A phenylalanine on a strand of the target lay at the heart of the site, ringed by framework and CDR2 side chains of the starting nanobody (VHH). The target was a DUF6197 family protein from Mycobacterium marinum, possibly a single domain of it. All structures and outcomes described here were computed, and none was measured.

Target sequence: MSENTAADVLQALSLAREFLGRQPELPKGEAFKWINHWPCLCIVAAITAVSPTSRIRDGALDATRRALPRRFSRIEDYNDQATISEARELLQRAKDHALAVRVA

Starting nanobody sequence: QVQLVESGGGLVQAGGSLRLSCTASGRADSILLMAWFRQAPGKEREFLATVIGIGGGTYYMDSVKGRFTISRDKGKNTVYLQMDSLKPEDTAVYYCTAFSLYRMKYDYWGQGTQVTVSS

Predicted starting complex, target first:
Amino acid sequence: MSENTAADVLQALSLAREFLGRQPELPKGEAFKWINHWPCLCIVAAITAVSPTSRIRDGALDATRRALPRRFSRIEDYNDQATISEARELLQRAKDHALAVRVA
Amino acid sequence: QVQLVESGGGLVQAGGSLRLSCTASGRADSILLMAWFRQAPGKEREFLATVIGIGGGTYYMDSVKGRFTISRDKGKNTVYLQMDSLKPEDTAVYYCTAFSLYRMKYDYWGQGTQVTVSS
């Protein structure tokens, strides 16, 4: 992963985390739900929406998948069990993991 | 400081088609999504469809799924709403809107374009 791509992945994770924190609820079993005049997104959809390229999207999704609790292999499965607070913590762990790899 | 301009509205017979377009101008680099809403006389403004991000997923209300298609010009801040199999109940003012990532809200609305579907 290039240095520019790594920085852009961190930015995408940060933007997705901020977006999730503003929405009233996390959609379950669907990528998008219109609630109280807010465009609510699941974790995967939020990352996709803020990622300018497929390379950055895939890097951010990979970092997020690696940050999943061990009983989950898919982000979508975690999403459907998670609160917004837990989803934000997942994205923070994804950022921390991606940053630690680059600093090494 | 984004301006949105809708076009393509008009009068059409039931079963007909129209294509609406919406172009964002100005400082558009922070727009997360663009969407179409409509408002029929005496009714509240309702969400119809959205396209999210550059590589963007599309999402539709059930009432228009299969009949309406939202799309976005690659590399431009222009969205389209292709409306097929139009019904009189689709008669409304159609609005384009943009959701700002930086401000985390719908900051920008067009003036609307009238769509009238006659039976």

Numbering ran sequentially along each chain, without an antibody scheme. The phenylalanine, target F32, met binder F47, T50, I52 and Y59, while CDR1 and CDR3 reached both the strands and the helices of the target. Each trial applied mutations to the best binder so far, called the baseline, and was compared with it.

Trial 1 introduced G57L/L101H. Binder G57 in CDR2 had no lasting contact, and L101 in CDR3 lay against target L15 and V50. Judged against the starting design, the variant's predicted hold was firmer, and it became the baseline. L57 reached target A45 and T48, while H101 only grazed L15. Binder L32 also gained target V50, and binder I54 gained target T53. The added packing may have outweighed the loss at position 101.

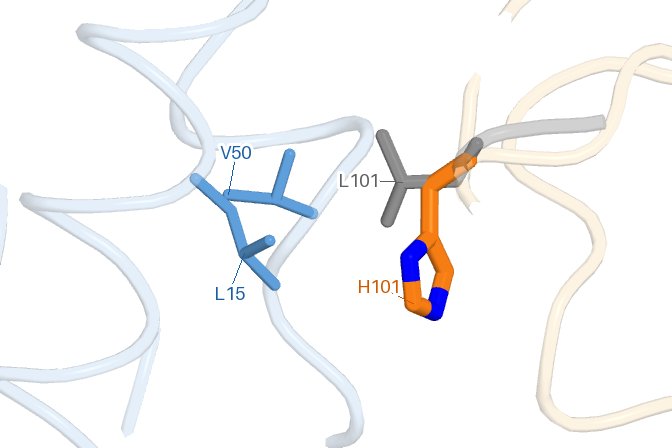
L101H beside target L15 and V50, with the old side chain gray, the new one orange and target residues blue. Here and below, any dashes link polar atoms that lie close in one sampled model; the description keeps to bonds found in a majority of the models.

Trial 2 tested H101Y/D107E in CDR3, where H101 grazed target L15 and D107 had no stable partner. With these mutations, predicted binding held about steady, and the baseline was kept. Y101 only brushed target F19 and E107 found no partner, so the larger ring apparently added little packing in this setting.

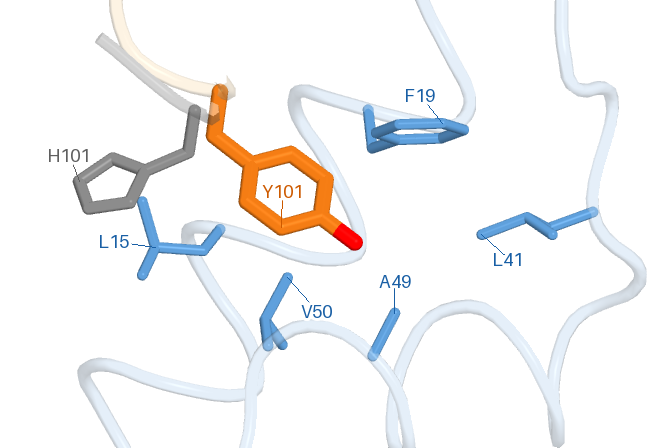
H101Y among target L15, F19, L41, A49 and V50.

Trial 3 made L32A/H101Y. Binder L32 in CDR1 rested on target F19, A49 and V50, and H101 still grazed L15. The binder ended up with far better predicted binding, and both mutations were carried forward. A32 kept only target A49, while Y101 now settled against L15 and V50. Since the same tyrosine had made little contact alongside L32, the smaller alanine probably gave its ring room to reach this nonpolar patch.

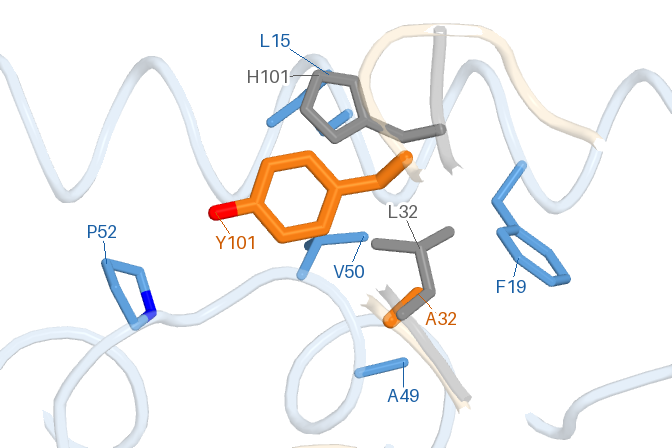
L32A/H101Y with target L15, F19, A49, V50 and P52.

Trial 4 placed T50W/Y59W in CDR2, replacing two residues that touched target F32. Against the baseline, the modelled hold was far looser, and the variant was dropped. It could not be placed reliably on the target. Two bulky indole rings may have crowded the space around the phenylalanine.

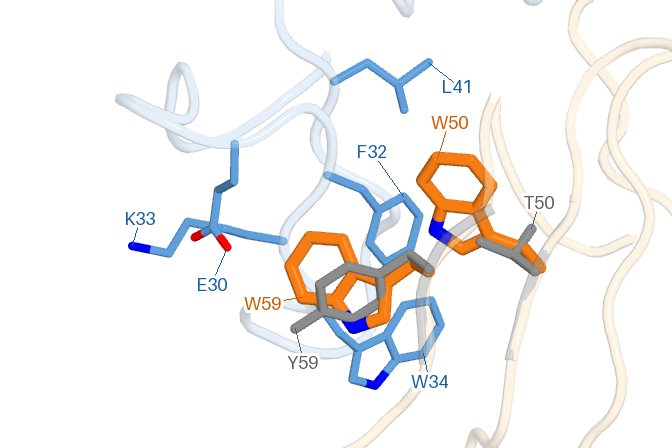
T50W/Y59W laid onto the earlier design's pose, near target F32, K33 and W34.

Trial 5 tested L33I/F99Y. Binder L33 contacted target P39 and L41, and F99 contacted F19, W38 and P39. When the pair was introduced, predicted binding declined sharply, and the baseline stood. I33 kept the leucine's partners, but Y99 lost target W38. An added hydroxyl or altered branching may have fitted this nonpolar cluster poorly, although the small change in contacts hardly explained so large a decline.

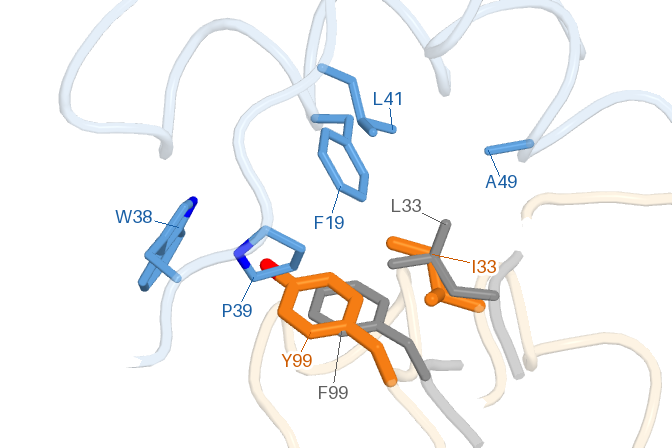
L33I/F99Y with target F19, W38, P39 and L41.

Trial 6 introduced G53I/M104L. Binder G53 lightly touched target T48 and A49, and M104 lay along helical E18, F19 and R22. The binder was predicted to end up binding far worse, and neither mutation was kept. No dependable complex emerged. Isoleucine may have lacked room at the glycine position, or leucine may have lacked methionine's flexible reach.

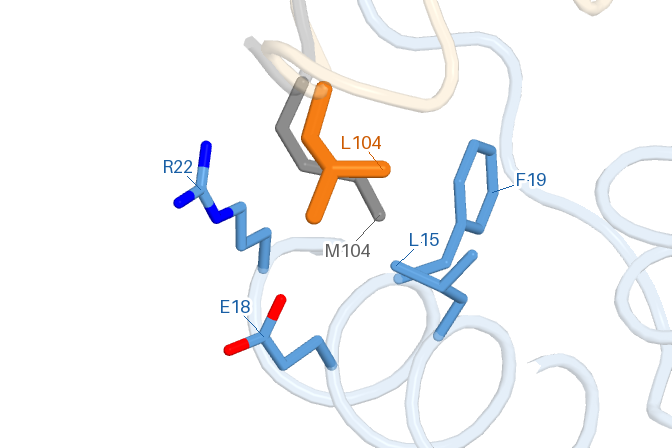
M104L beside target L15, E18, F19 and R22.

Trial 7 made L57A/D107E. Binder L57 leaned on target A45, while D107 had no lasting contact. Relative to the baseline, the computed hold was firmer, and this variant replaced it. Neither A57 nor E107 engaged the target consistently, so the contacts did not explain the gain. They did suggest that the leucine's packing was dispensable.

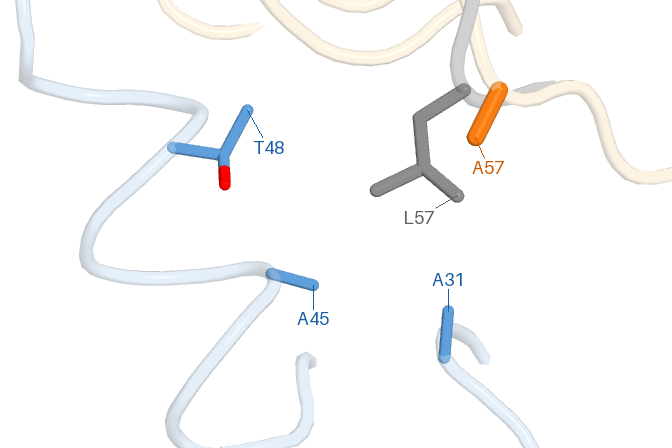
L57A near target A31, A45 and T48.

Trial 8 tested I52M/Y101L. Binder I52 bridged target F32 and A49, and Y101 covered target L15 and V50. With these mutations, predicted binding fell steeply, and the variant was set aside. Its position on the target was uncertain. Leucine had packed at position 101 in the starting design, so the cause may have been the longer methionine, or a leucine too small once binder position 32 was alanine.

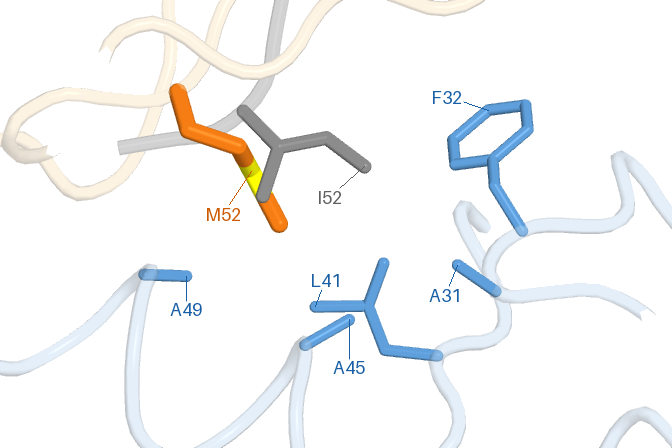
I52M among target A31, F32, L41, A45 and A49.

Trial 9 introduced L33F/Y106I. Binder L33 sat on target P39 and L41, and Y106 on W34 and P39. The binder came out far worse in predicted binding, leaving the baseline unchanged. F33 touched target F19, F32 and P39 but not L41, and I106 kept only W34. The phenylalanine's new contacts apparently did not make up for disturbed packing along the strands.

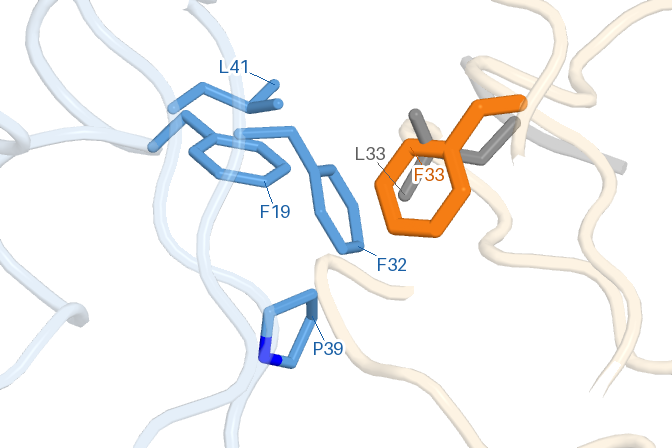
L33F with target F19, F32, P39 and L41.

Trial 10 placed I52L/I54E in CDR2. Binder I52 touched target F32 and A49, and I54 touched target T53 and S54. The variant's expected hold was much looser than the baseline's, and it was discarded. No reliable binding arrangement was found. Leucine's different shape or the cost of partly burying a glutamate could have been responsible.

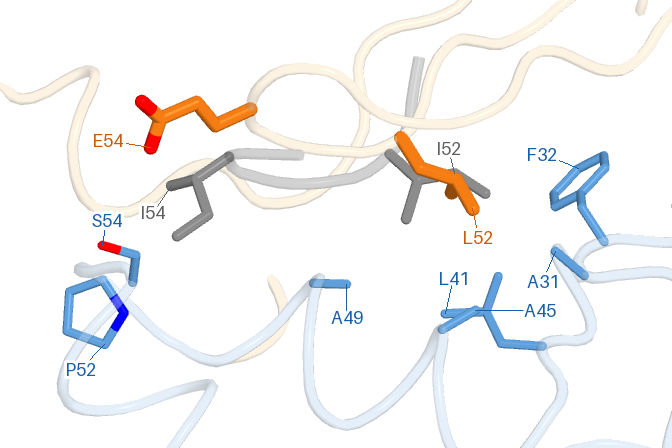
I52L/I54E near target F32, A49, P52 and S54.

Trial 11 tested Y59V/F99L. Binder Y59 lay against target F32, and F99 against F19, W38 and P39. Once both were replaced, modelled binding declined greatly, and the baseline was retained. The complex was too uncertain for contacts to be assigned. Exchanging two aromatic rings for smaller aliphatic groups plausibly left the interface underfilled.

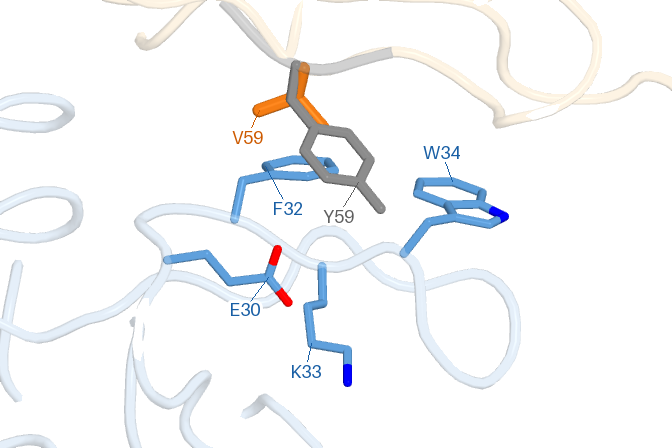
Y59V laid onto the earlier design's pose, beside target E30, F32, K33 and W34.

Trial 12 made L33A/Y101F. Binder L33 contacted target P39 and L41, and Y101 contacted target L15 and V50. The resulting binder was predicted to bind far worse and was not kept. A33 lost steady contact, F101 traded target L15 for F19, L41 and A49 while retaining V50, and binder Y59 gained target A31. The ring may have drifted toward space vacated by the leucine, though the two effects could not be separated.

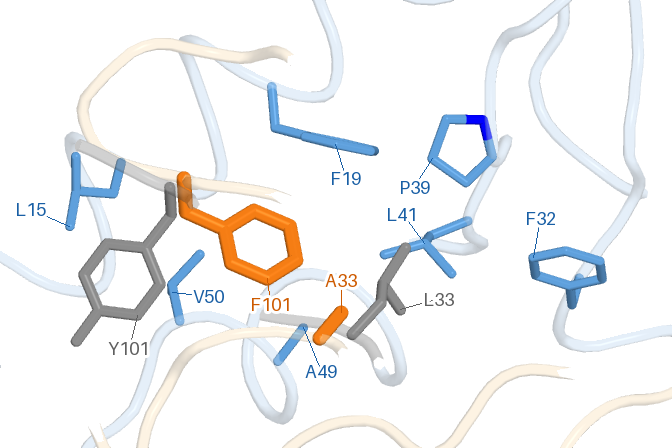
L33A/Y101F with target L15, F19, P39, L41, A49 and V50.

Trial 13 introduced Y59V/Y106F. Binder Y59 touched target F32, and Y106 touched W34 and P39. Judged against the baseline, the predicted hold was neither firmer nor looser, so the baseline stayed. Both new residues kept those partners, although binder L33 lost target L41. Neither hydroxyl seemed essential, and the tolerance of V59 pointed to F99L as the likelier cause of the decline in trial 11.

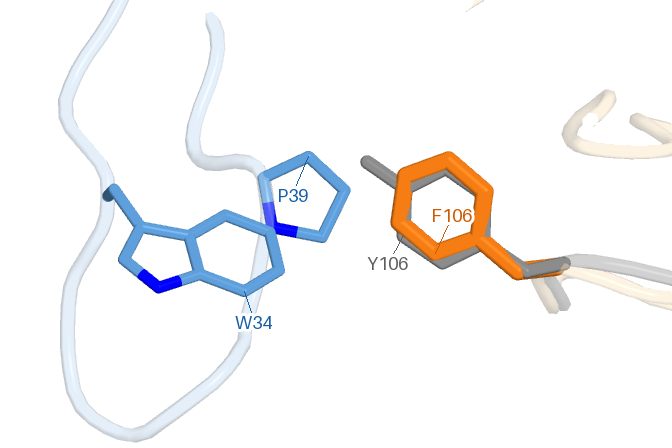
Y106F beside target W34 and P39.

Trial 14 tested I52V/Y59N. Both original residues contacted target F32, and I52 also reached A49. With the pair in place, predicted binding dropped markedly, and the variant was rejected. It had no well-defined position on the target. A shorter side chain at 52 and a polar amide at 59 probably thinned the nonpolar cover around the phenylalanine.

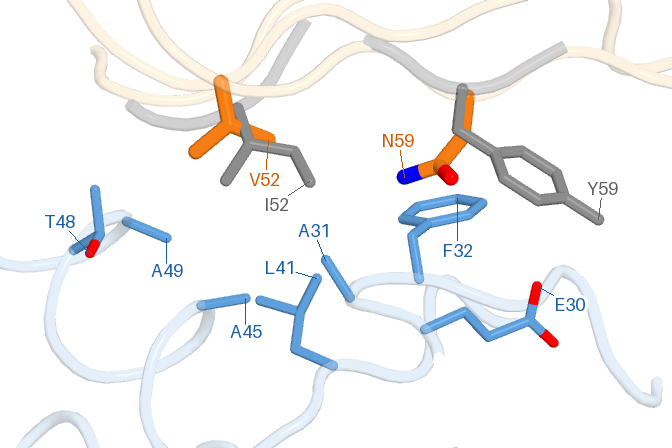
I52V/Y59N laid onto the earlier design's pose, near target A31, F32 and A49.

Trial 15 made G53A/Y101N. Binder G53 skimmed target T48 and A49, while Y101 rested on target L15 and V50. The binder ended up far weaker in the prediction, and the baseline stood. No trustworthy contacts could be read. Asparagine may have been too small and polar for the helical patch, and even a methyl group may have crowded binder position 53.

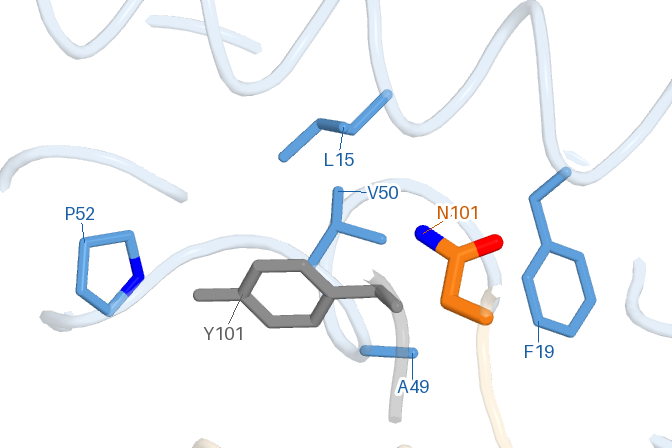
Y101N among target L15, F19, A49, V50 and P52.

Trial 16 placed M104P/Y106S in CDR3. Binder M104 ran along target E18, F19 and R22, and Y106 covered W34 and P39. The computed hold was far looser than the baseline's, and neither mutation was retained. The binder shifted, P104 lost steady contact, and S106 formed a hydrogen bond to target R22. Binder Y59 gained target A31, but binder R103 approached the likewise positive R22. Lost packing and charge repulsion probably outweighed the new bond.

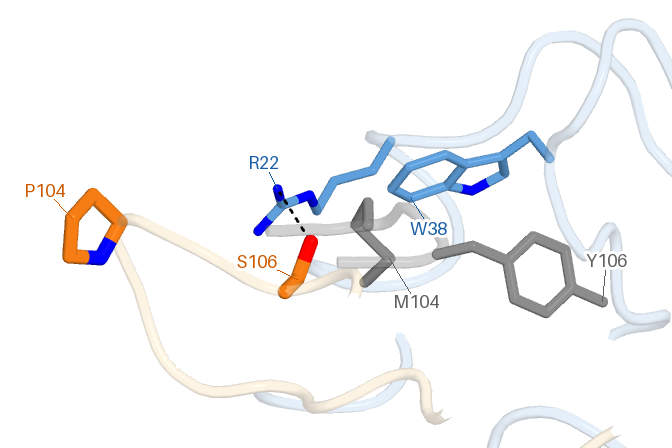
M104P/Y106S with the old binder laid onto the new pose, near target R22 and W38.

Trial 17 tested L33F/T50V. Binder L33 touched target P39 and L41, and T50 touched target F32. When these mutations were introduced, predicted binding declined heavily, and they were dropped. F33 met target F19 and P39 but not L41. The new valine kept target F32, whereas binder I52 lost it, and Y59 gained target A31. Together with trial 9, this suggested that a ring fitted position 33 poorly, though L33F was never tested alone.

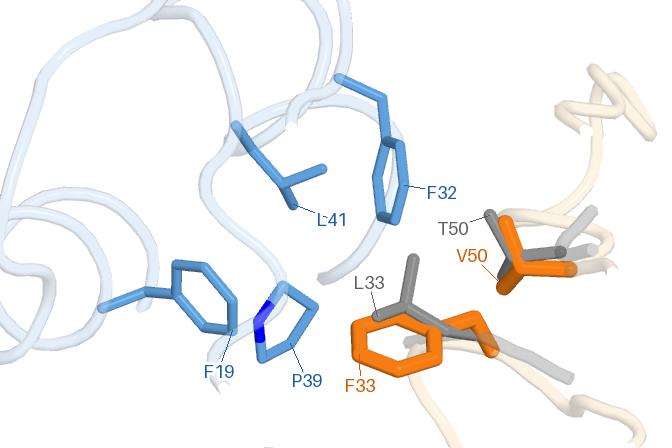
L33F/T50V with target F19, F32, P39 and L41.

Trial 18 introduced I54V/M104P. Binder I54 lay on target T53 and S54, and M104 on E18, F19 and R22. The binder was expected to bind far worse, and the baseline remained. V54 moved to target P52, P104 had no stable partner, and binder R103 again neared target R22. Binder F99 traded target F19 for W34, L33 lost L41, Y106 lost W34, and Y59 gained A31. As in trial 16, proline may have distorted CDR3 as well as removing the methionine's packing.

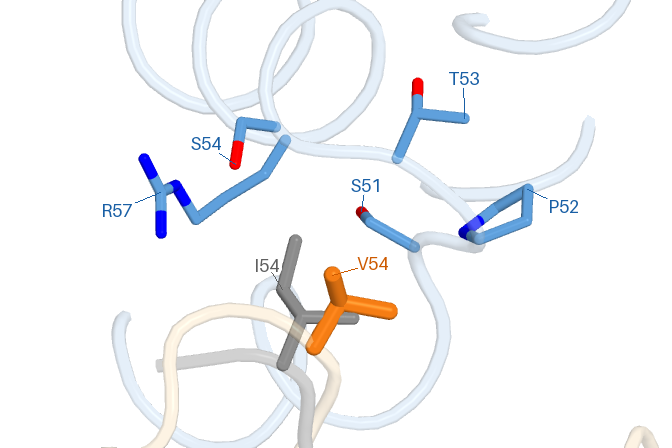
I54V beside target S51, P52, T53, S54 and R57.

Trial 19 made A32K/Y101Q. Binder A32 touched target A49, and Y101 touched target L15 and V50. Compared with the baseline, the modelled hold was much looser, and the variant was not kept. Its placement was unresolved. A long charged side chain and a polar amide were probably ill suited to this snug, nonpolar patch.

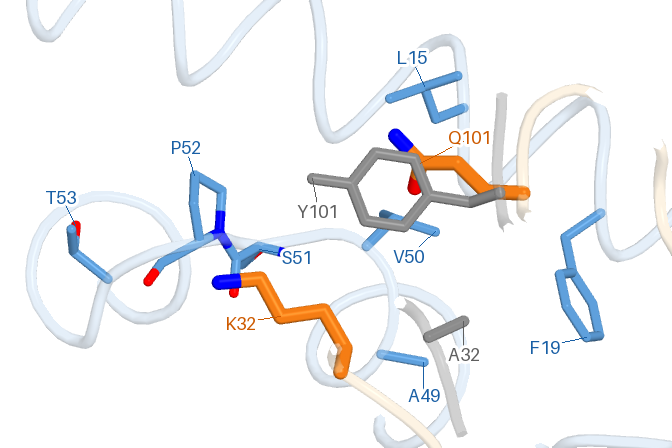
A32K/Y101Q laid onto the earlier design's pose, near target L15, F19, A49 and V50.

The best design overall came from trial 7 and differed from the start by L32A/G57A/L101Y/D107E. It was predicted to bind far better than the starting nanobody, and its interface was modelled with confidence.

Final sequence: QVQLVESGGGLVQAGGSLRLSCTASGRADSIALMAWFRQAPGKEREFLATVIGIGGATYYMDSVKGRFTISRDKGKNTVYLQMDSLKPEDTAVYYCTAFSYYRMKYEYWGQGTQVTVSS

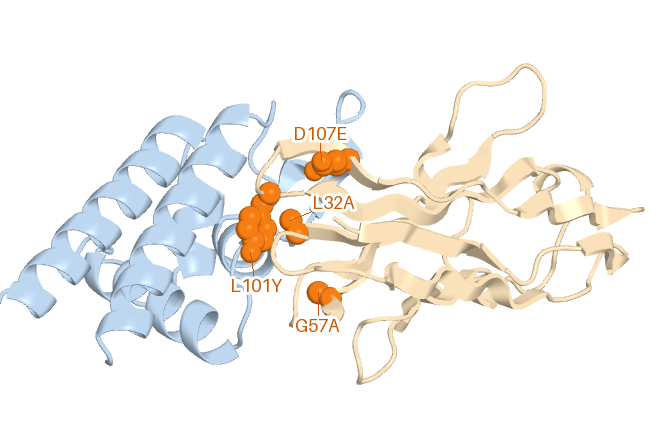
The whole final complex, with the target pale blue, the binder pale orange and the side chains that differ from the start as orange spheres.

Overall, the predictions favored a closely fitted, largely nonpolar binder surface. On the strands, target F32 was enclosed by binder F47, T50, I52 and Y59, and target W34 by F37, F47, M61 and Y106. Target P39 and its neighbors were best served by leucine at binder position 33, phenylalanine at 99 and an aromatic ring at 106. Valine at 59 and phenylalanine at 106 were tolerated together. Toward the helices, the favored arrangement paired a small alanine at 32 with tyrosine at 101 against target L15 and V50, laid a flexible methionine at 104 along target E18, F19 and R22, and retained binder I52, G53 and I54. Binder positions 57 and 107 needed no steady contact.

The predictions disfavored variants with paired tryptophans around target F32, a side chain at binder position 53, a charge at 32 or 54, an amide at 59 or 101, or proline at 104, which accompanied a close approach of binder R103 to target R22. Even conservative replacements at binder positions 33, 52 and 99 occurred only in variants predicted to bind far worse. Because the mutations came in pairs, these cautions applied most firmly to the combinations tested.